User: The target is a nucleotidyltransferase domain-containing protein from the Terrabacteria group: MSSEKGKGEQVATKLPEGDLLQRILEKIVRGYAPERVILFGSYAYGEPRPESDIDLLIIKETERRPLERWVELKRLLRDRNRLIAVSPLVYTPEEVRERLAMGDMFLEEVLKSGEVLYERPSGSRQ

The starting nanobody, numbered sequentially along its chain, is: EVQLVESGGGLVQAGGSLRLSCVASGIDLYHSPMAWYRQPPGNERDWVATIFARFTYLADSVKGRFTVSRDNAKNTLYLQMNSLEPEDTATYYCWDLPPFIWGQGTLVTVSS

Structure prediction before any mutation:
Amino acid sequence: MSSEKGKGEQVATKLPEGDLLQRILEKIVRGYAPERVILFGSYAYGEPRPESDIDLLIIKETERRPLERWVELKRLLRDRNRLIAVSPLVYTPEEVRERLAMGDMFLEEVLKSGEVLYERPSGSRQ
Amino acid sequence: EVQLVESGGGLVQAGGSLRLSCVASGIDLYHSPMAWYRQPPGNERDWVATIFARFTYLADSVKGRFTVSRDNAKNTLYLQMNSLEPEDTATYYCWDLPPFIWGQGTLVTVSS
């Protein structure tokens, strides 16, 4: 299920090369319905090696507790045949704003230099 | 519930070193971005460092002098502080955005 035209506008993204990222992104968009998915780390701005994690910042409006979000994502992305780990981080839009307001340069770097893989098409969402 | 307990502060002369520890419970440190903040006397809290998975970030004011690390087996976050200066005097806190609770902190006093 890769690179199909006409899959709907929920997948309005640029993807790095590789069908793996496309499949992961499709699982996240269809199964979790996030506001935004951002690739960071070596796959976004470094030199990935075979053992490198795929690092994703997932921005999602939710009332779930942080541990519950993480568990939901890990279950959704479970794939015993995949050798490359996916390392998800799930924040709400407000949590992103709060951490940035406190001066966190990690999150600032992710938002500035990361690759936006998906953004929900909504003009009034945030 | 997440609980964070900082320790390792104390009085040290300028140029000295300290290692701060933050013992966490209720959270897996590898999968959560953890941060060190500090609050100088009479001032607001400032961000010092963040560690998440294999990534580390440091404030410009401490680059080259501080290192952040973690021991996942002990669920403990560390801040190694070298070449301490009087302006490093502050109460140091570890913090994770969810669940949004600050600990009591650990006081570092750097004397001239």

How does it sit?

Expert: All structures and binding effects here are predictions, not measurements. The binder's CDR2 lies against target Phe40, Asp55 and Phe106, while Pro33 in CDR1 touches target Leu89, Tyr91 and Phe106. CDR3 reaches target Pro66, Glu95 and Arg99, and the framework covers target Met102 through Met105.

User: Does F52L with Y57H tend to improve or spoil binding?

Expert: It is predicted to spoil it badly. In the starting design, binder Phe52 rests on target Phe40, Leu89 and Phe106, and binder Tyr57 on target Phe106 and Glu109. The variant has no reliable pose, perhaps because smaller side chains cover this largely hydrophobic patch poorly.

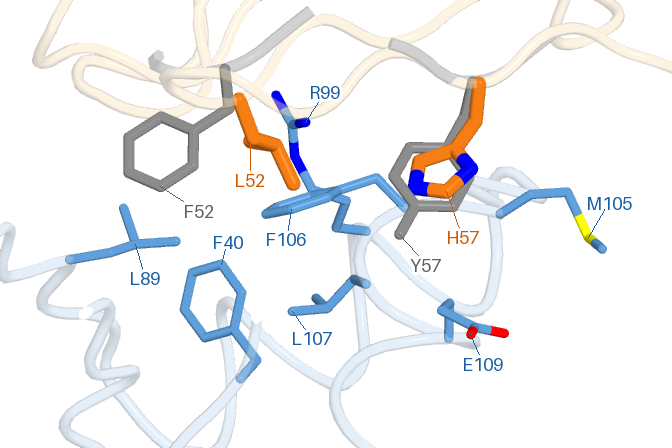
F52L and Y57H overlaid on the earlier pose near target Phe40 and Phe106, with old side chains gray, new ones orange and target residues blue. The close-ups each come from a single predicted structure, whose polar contacts are dashed; only those that persist from model to model count as bonds in the text.

User: Does the P33V, Y57L variant bind more tightly than the current lead?

Expert: No, less tightly, by prediction. Binder Pro33 offers nonpolar packing and a backbone hydrogen bond to target Arg99. With both it and the Tyr57 ring replaced, the placement becomes uncertain, and either mutation could be responsible.

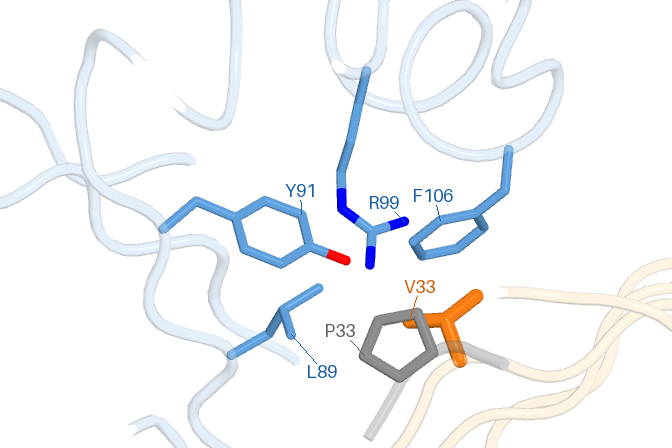
P33V beside target Leu89, Tyr91, Arg99 and Phe106.

User: Would ordering F52I with L97F give me a better binder?

Expert: No, a much worse one is expected. Binder Leu97 normally lies along target Glu95, Glu98 and Arg99. No dependable pose emerges, so the missing ring at 52 cannot be separated from the added ring at 97.

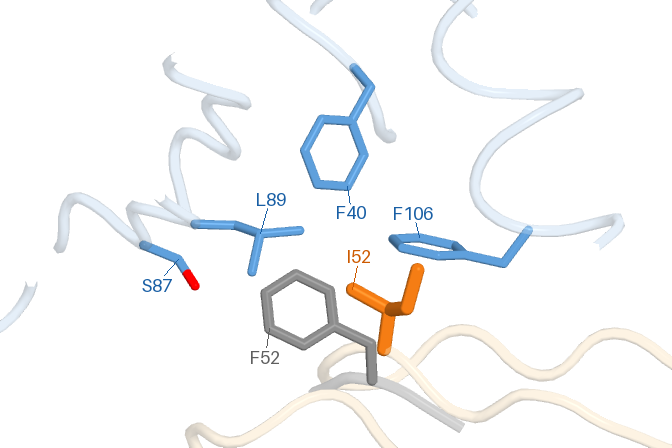
F52I overlaid on the earlier pose near target Phe40, Leu89 and Phe106.

User: What would you anticipate from H31Q with F100Y?

Expert: Essentially no predicted change. Binder Gln31 leans on target Trp70 as histidine does, and binder Tyr100 only grazes target Pro66, where phenylalanine has no lasting contact. Binder Leu97 lets go of target Glu98. The starting design stays.

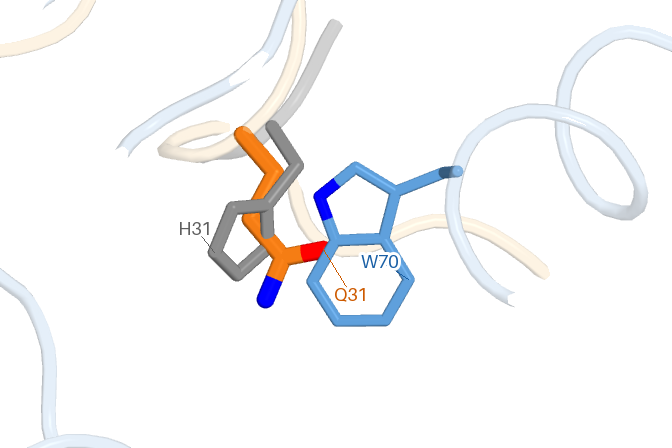
H31Q beside target Trp70.

User: Predict the consequence of L29F with F52Y for target engagement.

Expert: Probably stronger engagement, and this becomes the current lead. Binder Tyr52 keeps a ring against target Phe40 and Phe106, leaves Leu89, and hydrogen-bonds to target Asp55. Binder Arg54 trades its salt bridge with that aspartate for a hydrogen bond to target Ser42, and binder His31 moves from target Trp70 to Asp53. Position 29 has no steady contact either way, so the new hydroxyl is the likelier cause, though this step does not isolate it.

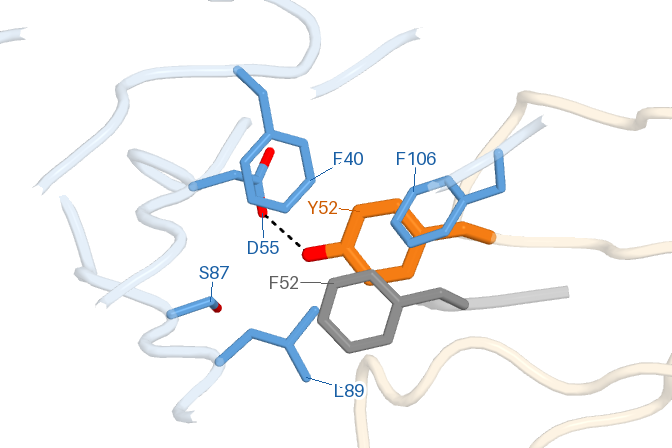
F52Y among target Phe40, Asp55, Leu89 and Phe106.

User: Does Y52D with L97M help or hurt?

Expert: It is predicted to hurt greatly, leaving no trustworthy pose. Aspartate removes the ring and would put negative charge near target Asp55, a likely repulsion. Methionine replaces the binder's Leu97, which in the current lead rests on target Tyr91 and Arg99.

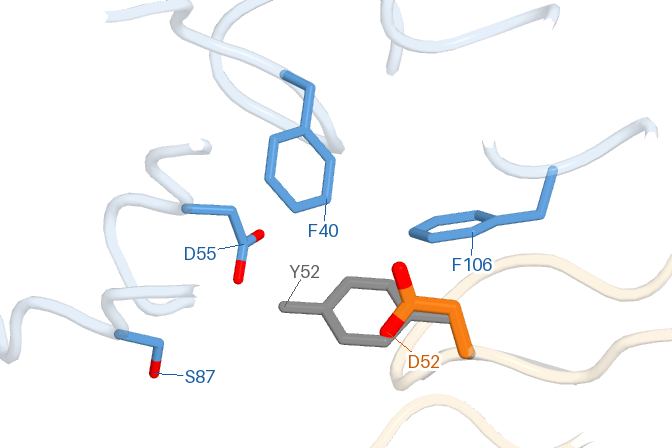
Y52D overlaid on the earlier pose near target Phe40, Asp55 and Phe106.

User: Is binding tighter with Y52R and Y57Q?

Expert: No, it is modelled as far looser, with no settled placement. Arginine might seem suited to target Asp55, and glutamine could mimic binder Tyr57's hydrogen bond to target Glu109. Both rings against target Phe106 disappear, however, suggesting that polar pairing cannot replace them.

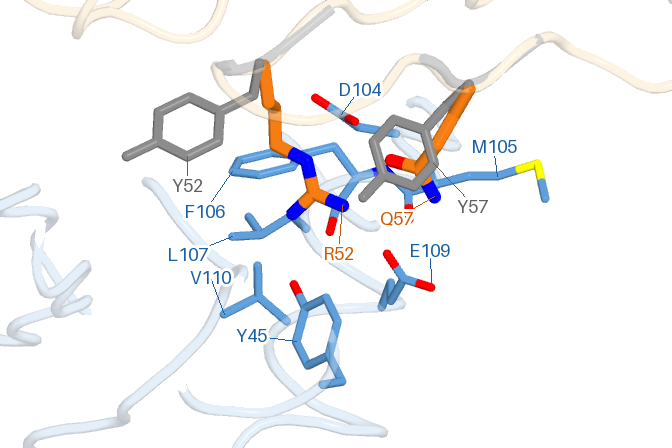
Y52R and Y57Q overlaid on the earlier pose near target Met105, Phe106 and Glu109.

User: Would T50N with R54G make a better binder?

Expert: No, a far worse one is predicted, without a convincing pose. Binder Thr50 hydrogen-bonds to target Asp104 and touches Phe106, a dual role asparagine may fill poorly. Glycine removes binder Arg54's unfavorable closeness to target Arg49, but also its bond to target Ser42.

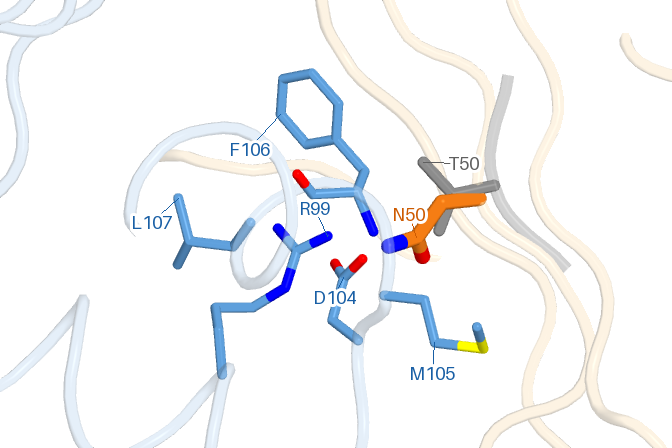
T50N overlaid on the earlier pose near target Asp104 and Phe106.

User: What should I expect from T50A with Y57F?

Expert: A steep computed decline. Each mutation deletes a hydroxyl: the binder's Thr50 bonds to target Asp104, and its Tyr57 to target Glu109. The pose becomes unreliable even with a ring at 57, so at least one of these bonds may matter here.

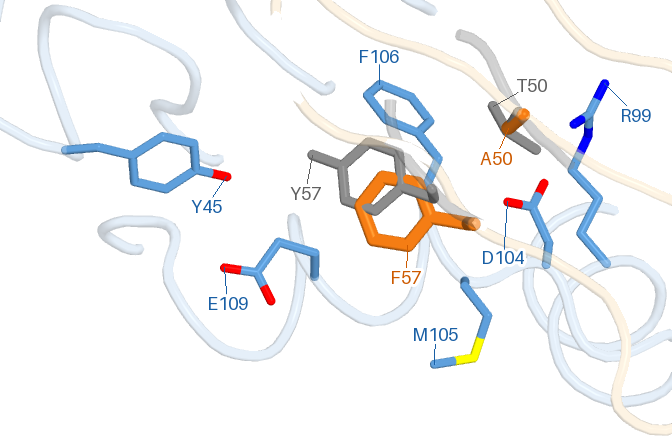
T50A and Y57F near target Asp104, Phe106 and Glu109.

User: How would F55L with F100V affect engagement?

Expert: Probably no change, so the current lead stays. The binder's Phe55 touches target Gly41 and its Phe100 touches target Glu95, while neither replacement holds a contact. Binder Arg54 also loses its bond to target Ser42. These contacts appear dispensable.

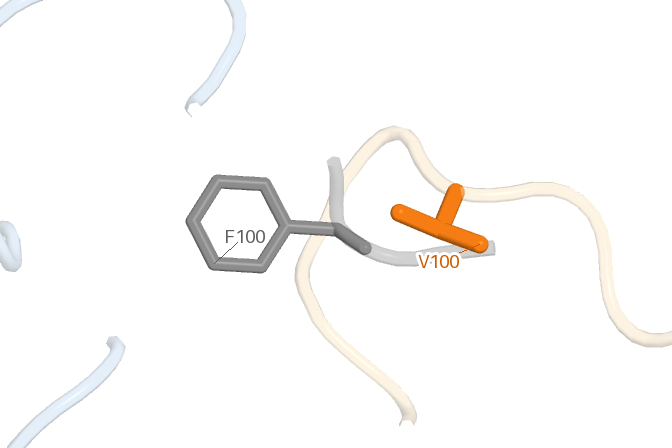
F100V with the old binder laid onto the new pose, and no target residue near enough to draw.

User: Does Y57A with L97E improve or spoil things?

Expert: The prediction is a severe loss, with no clear pose. Alanine strips away binder Tyr57's packing on target Met105, Phe106 and Glu109. Glutamate at binder 97 could pair with target Arg99, but it sacrifices nonpolar packing on Tyr91 and sits near acidic Glu95.

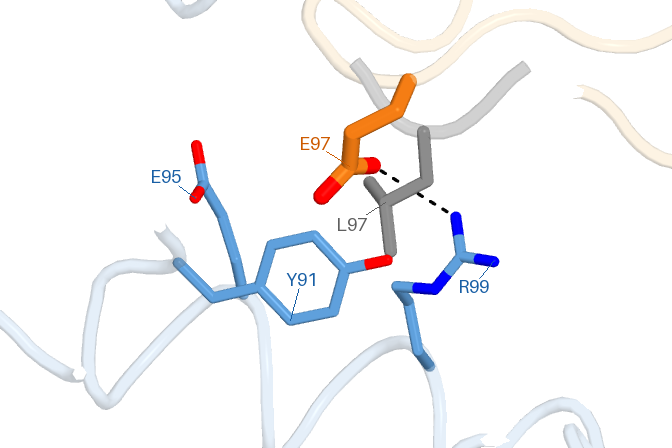
L97E near target Tyr91, Glu95 and Arg99.

User: Does the A35E, T50N variant hold on more tightly?

Expert: No, far less tightly in the model, and its placement is uncertain. Binder Ala35 just brushes target Arg99, so glutamate might reach that charge, but could also crowd the interface or repel target Asp104. Asparagine again displaces the binder's Thr50, so blame is unclear.

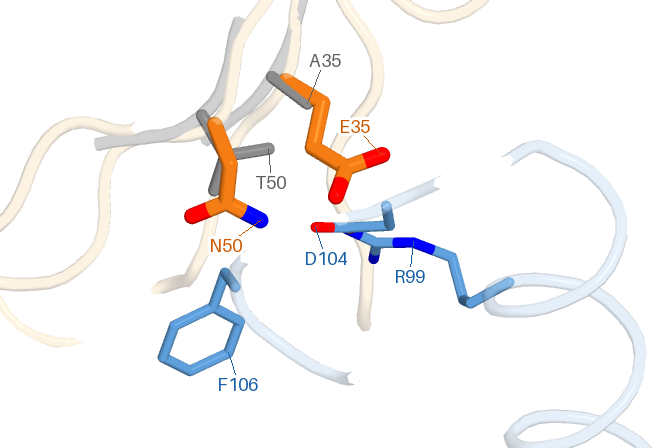
A35E and T50N overlaid on the earlier pose near target Arg99, Asp104 and Phe106.

User: Would T50I with R54Q be worth ordering?

Expert: No, it is expected to bind much worse. Binder Ile50 still touches target Phe106 but cannot hydrogen-bond to Asp104. The nanobody adopts a different pose, with its Gln54 on target Trp70, away from Ser42 and Arg49.

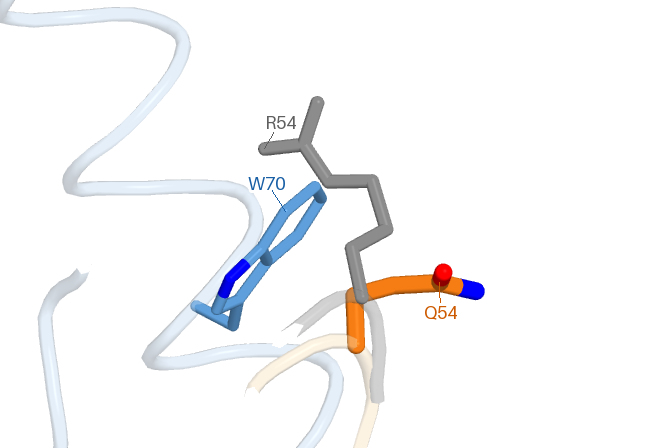
R54Q beside target Trp70, with the old binder laid onto the new pose.

User: What do you anticipate for P99H with F100M?

Expert: A predicted improvement, making this the current lead. Binder Pro99 only skims target Pro66, whereas histidine packs on target Trp70. Flexible Met100 extends the binder's contact from target Glu95 to Pro66 and Tyr91. The pose shifts: binder Leu97 gains target Phe106 and binder Pro98 gains Leu89, while binder Pro33 loses both and Thr50 loses its bond to target Asp104. Broader CDR3 packing plausibly outweighs those losses.

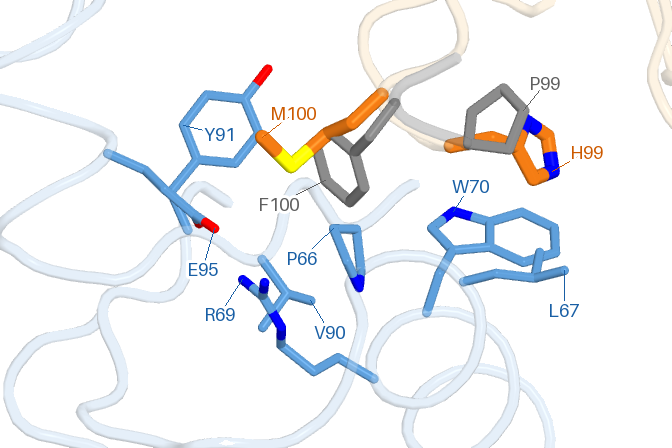
P99H and F100M near target Pro66, Trp70, Tyr91 and Glu95, with the old binder laid onto the new pose.

User: What would Y52N with Y57M do to engagement?

Expert: Probably weaken it greatly, as no credible pose remains. Asparagine can donate a hydrogen bond, but likely cannot both reach target Asp55 and cover Phe40 and Phe106 as binder Tyr52 does. Methionine removes the binder's other ring on target Phe106.

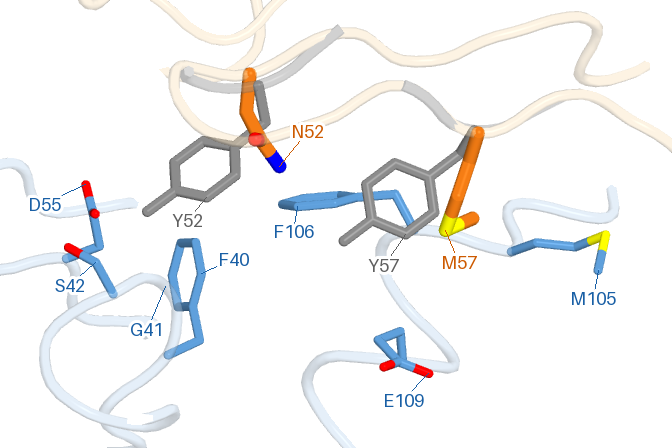
Y52N and Y57M overlaid on the earlier pose near target Phe40, Asp55 and Phe106.

User: Is T50S with Y52I a help or a hindrance?

Expert: Neither, according to the prediction, but the nanobody sits elsewhere. Its Ser50 hydrogen-bonds to target Gln22, and its Ile52 meets target Leu21, Gln22, Leu25 and Leu117. Both have left target Phe106, so the tie does not show that isoleucine suits the original site. The current lead stays.

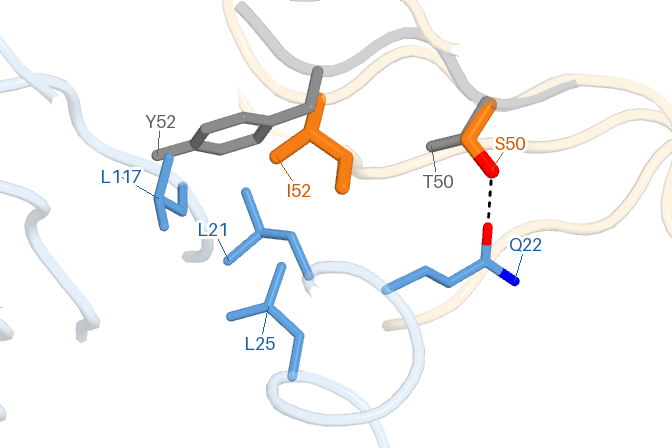
T50S and Y52I near target Leu21, Gln22, Leu25 and Leu117, with the old binder laid onto the new pose.

User: Does P33L with L97F bind more tightly?

Expert: Yes, it is predicted to, and it becomes the current lead. Binder Leu33 reaches target Leu89 and Phe106, which proline no longer touches. Binder Phe97 gives up leucine's Phe106 contact and backbone bond to target Tyr91, but spreads across target Trp70, Leu89, Val90 and Tyr91. Binder Pro98 gains target Leu67. The added hydrophobic coverage seems to outweigh lost contacts with target Asp53, Asp104 and Glu109. L97F also appears in the unsuccessful pairing with F52I, so context evidently matters.

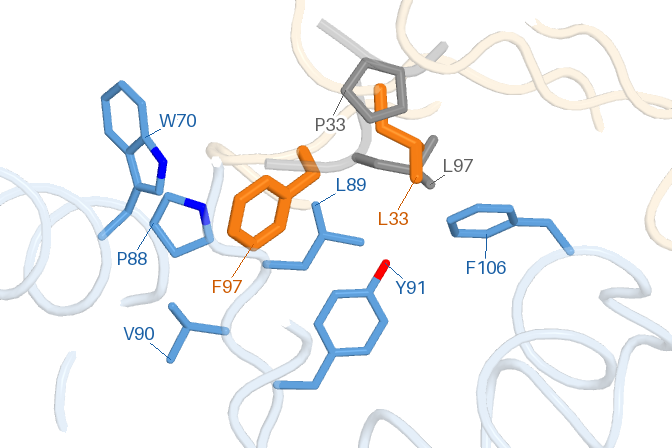
P33L and L97F against target Trp70, Leu89, Tyr91 and Phe106.

User: Would Y57R with F97M give me a better binder?

Expert: No, a much poorer one is expected, lacking a dependable pose. The binder loses Tyr57's ring on target Phe106 and Phe97's ring between target Trp70 and Tyr91. Flexible chains may match these surfaces less well.

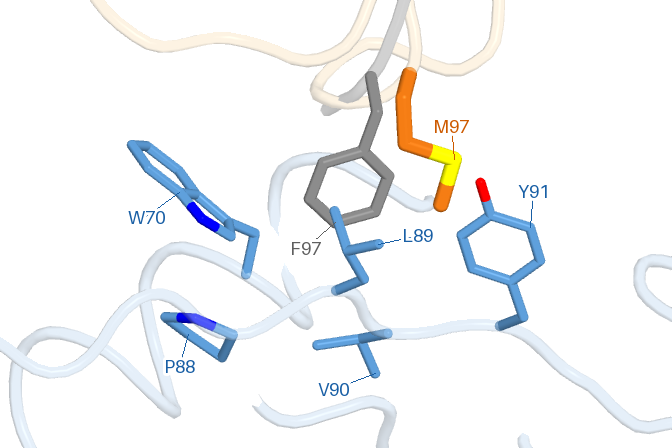
F97M overlaid on the earlier pose near target Trp70, Leu89 and Tyr91.

User: And what outcome for Y52F with T56Q?

Expert: A large predicted decline. Binder Phe52 still touches target Phe40, Asp55 and Leu89, but loses tyrosine's hydrogen bond to Asp55 and its contact with Phe106. Binder position 56 has no steady contact before or after. This again points to the hydroxyl, though an indirect effect of Gln56 is possible.

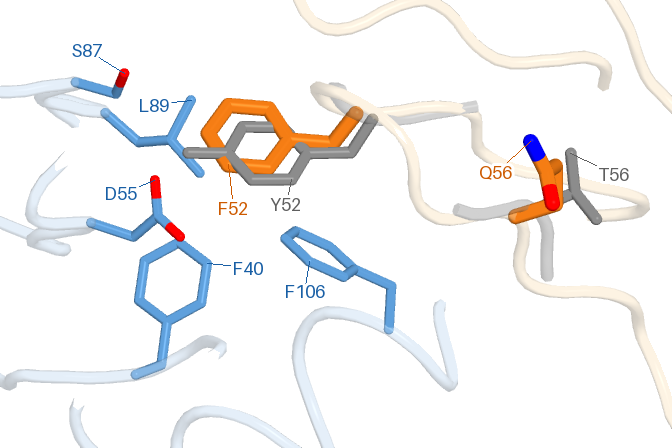
Y52F and T56Q near target Phe40, Asp55, Leu89 and Phe106.

User: Which design is best overall?

Expert: The one carrying L29F, P33L, F52Y, L97F, P99H and F100M, which has a confidently modelled interface and is predicted to bind far better than the start: EVQLVESGGGLVQAGGSLRLSCVASGIDFYHSLMAWYRQPPGNERDWVATIYARFTYLADSVKGRFTVSRDNAKNTLYLQMNSLEPEDTATYYCWDFPHMIWGQGTLVTVSS

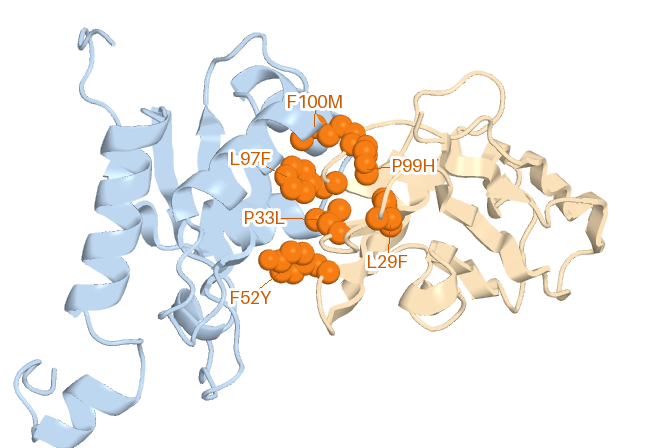
The final complex, with the target pale blue, the binder pale orange and side chains that differ from the start as orange spheres.

User: What does this target want from a binder?

Expert: The predictions favor broad hydrophobic and aromatic coverage, anchored by a tyrosine at binder position 52 that touches target Phe40, Leu89 and Phe106 and hydrogen-bonds to Asp55. Binder Leu33, Thr50 and Tyr57 complete the packing around target Phe106. In CDR3, they favor phenylalanine at 97 against target Trp70 and Tyr91, histidine at 99 near target Leu67, and methionine at 100 on target Pro66, Tyr91 and Glu95. The framework's Tyr37, Trp47 and Trp102 hold target Arg99 and the Met102 to Met105 stretch.

Binder positions 31 and 55 look tolerant. The predictions argue against nonaromatic residues at 52, replacing Thr50 or Tyr57, and acidic residues at 35 or 97. Because every mutation comes paired with another, these single-position preferences remain inferences.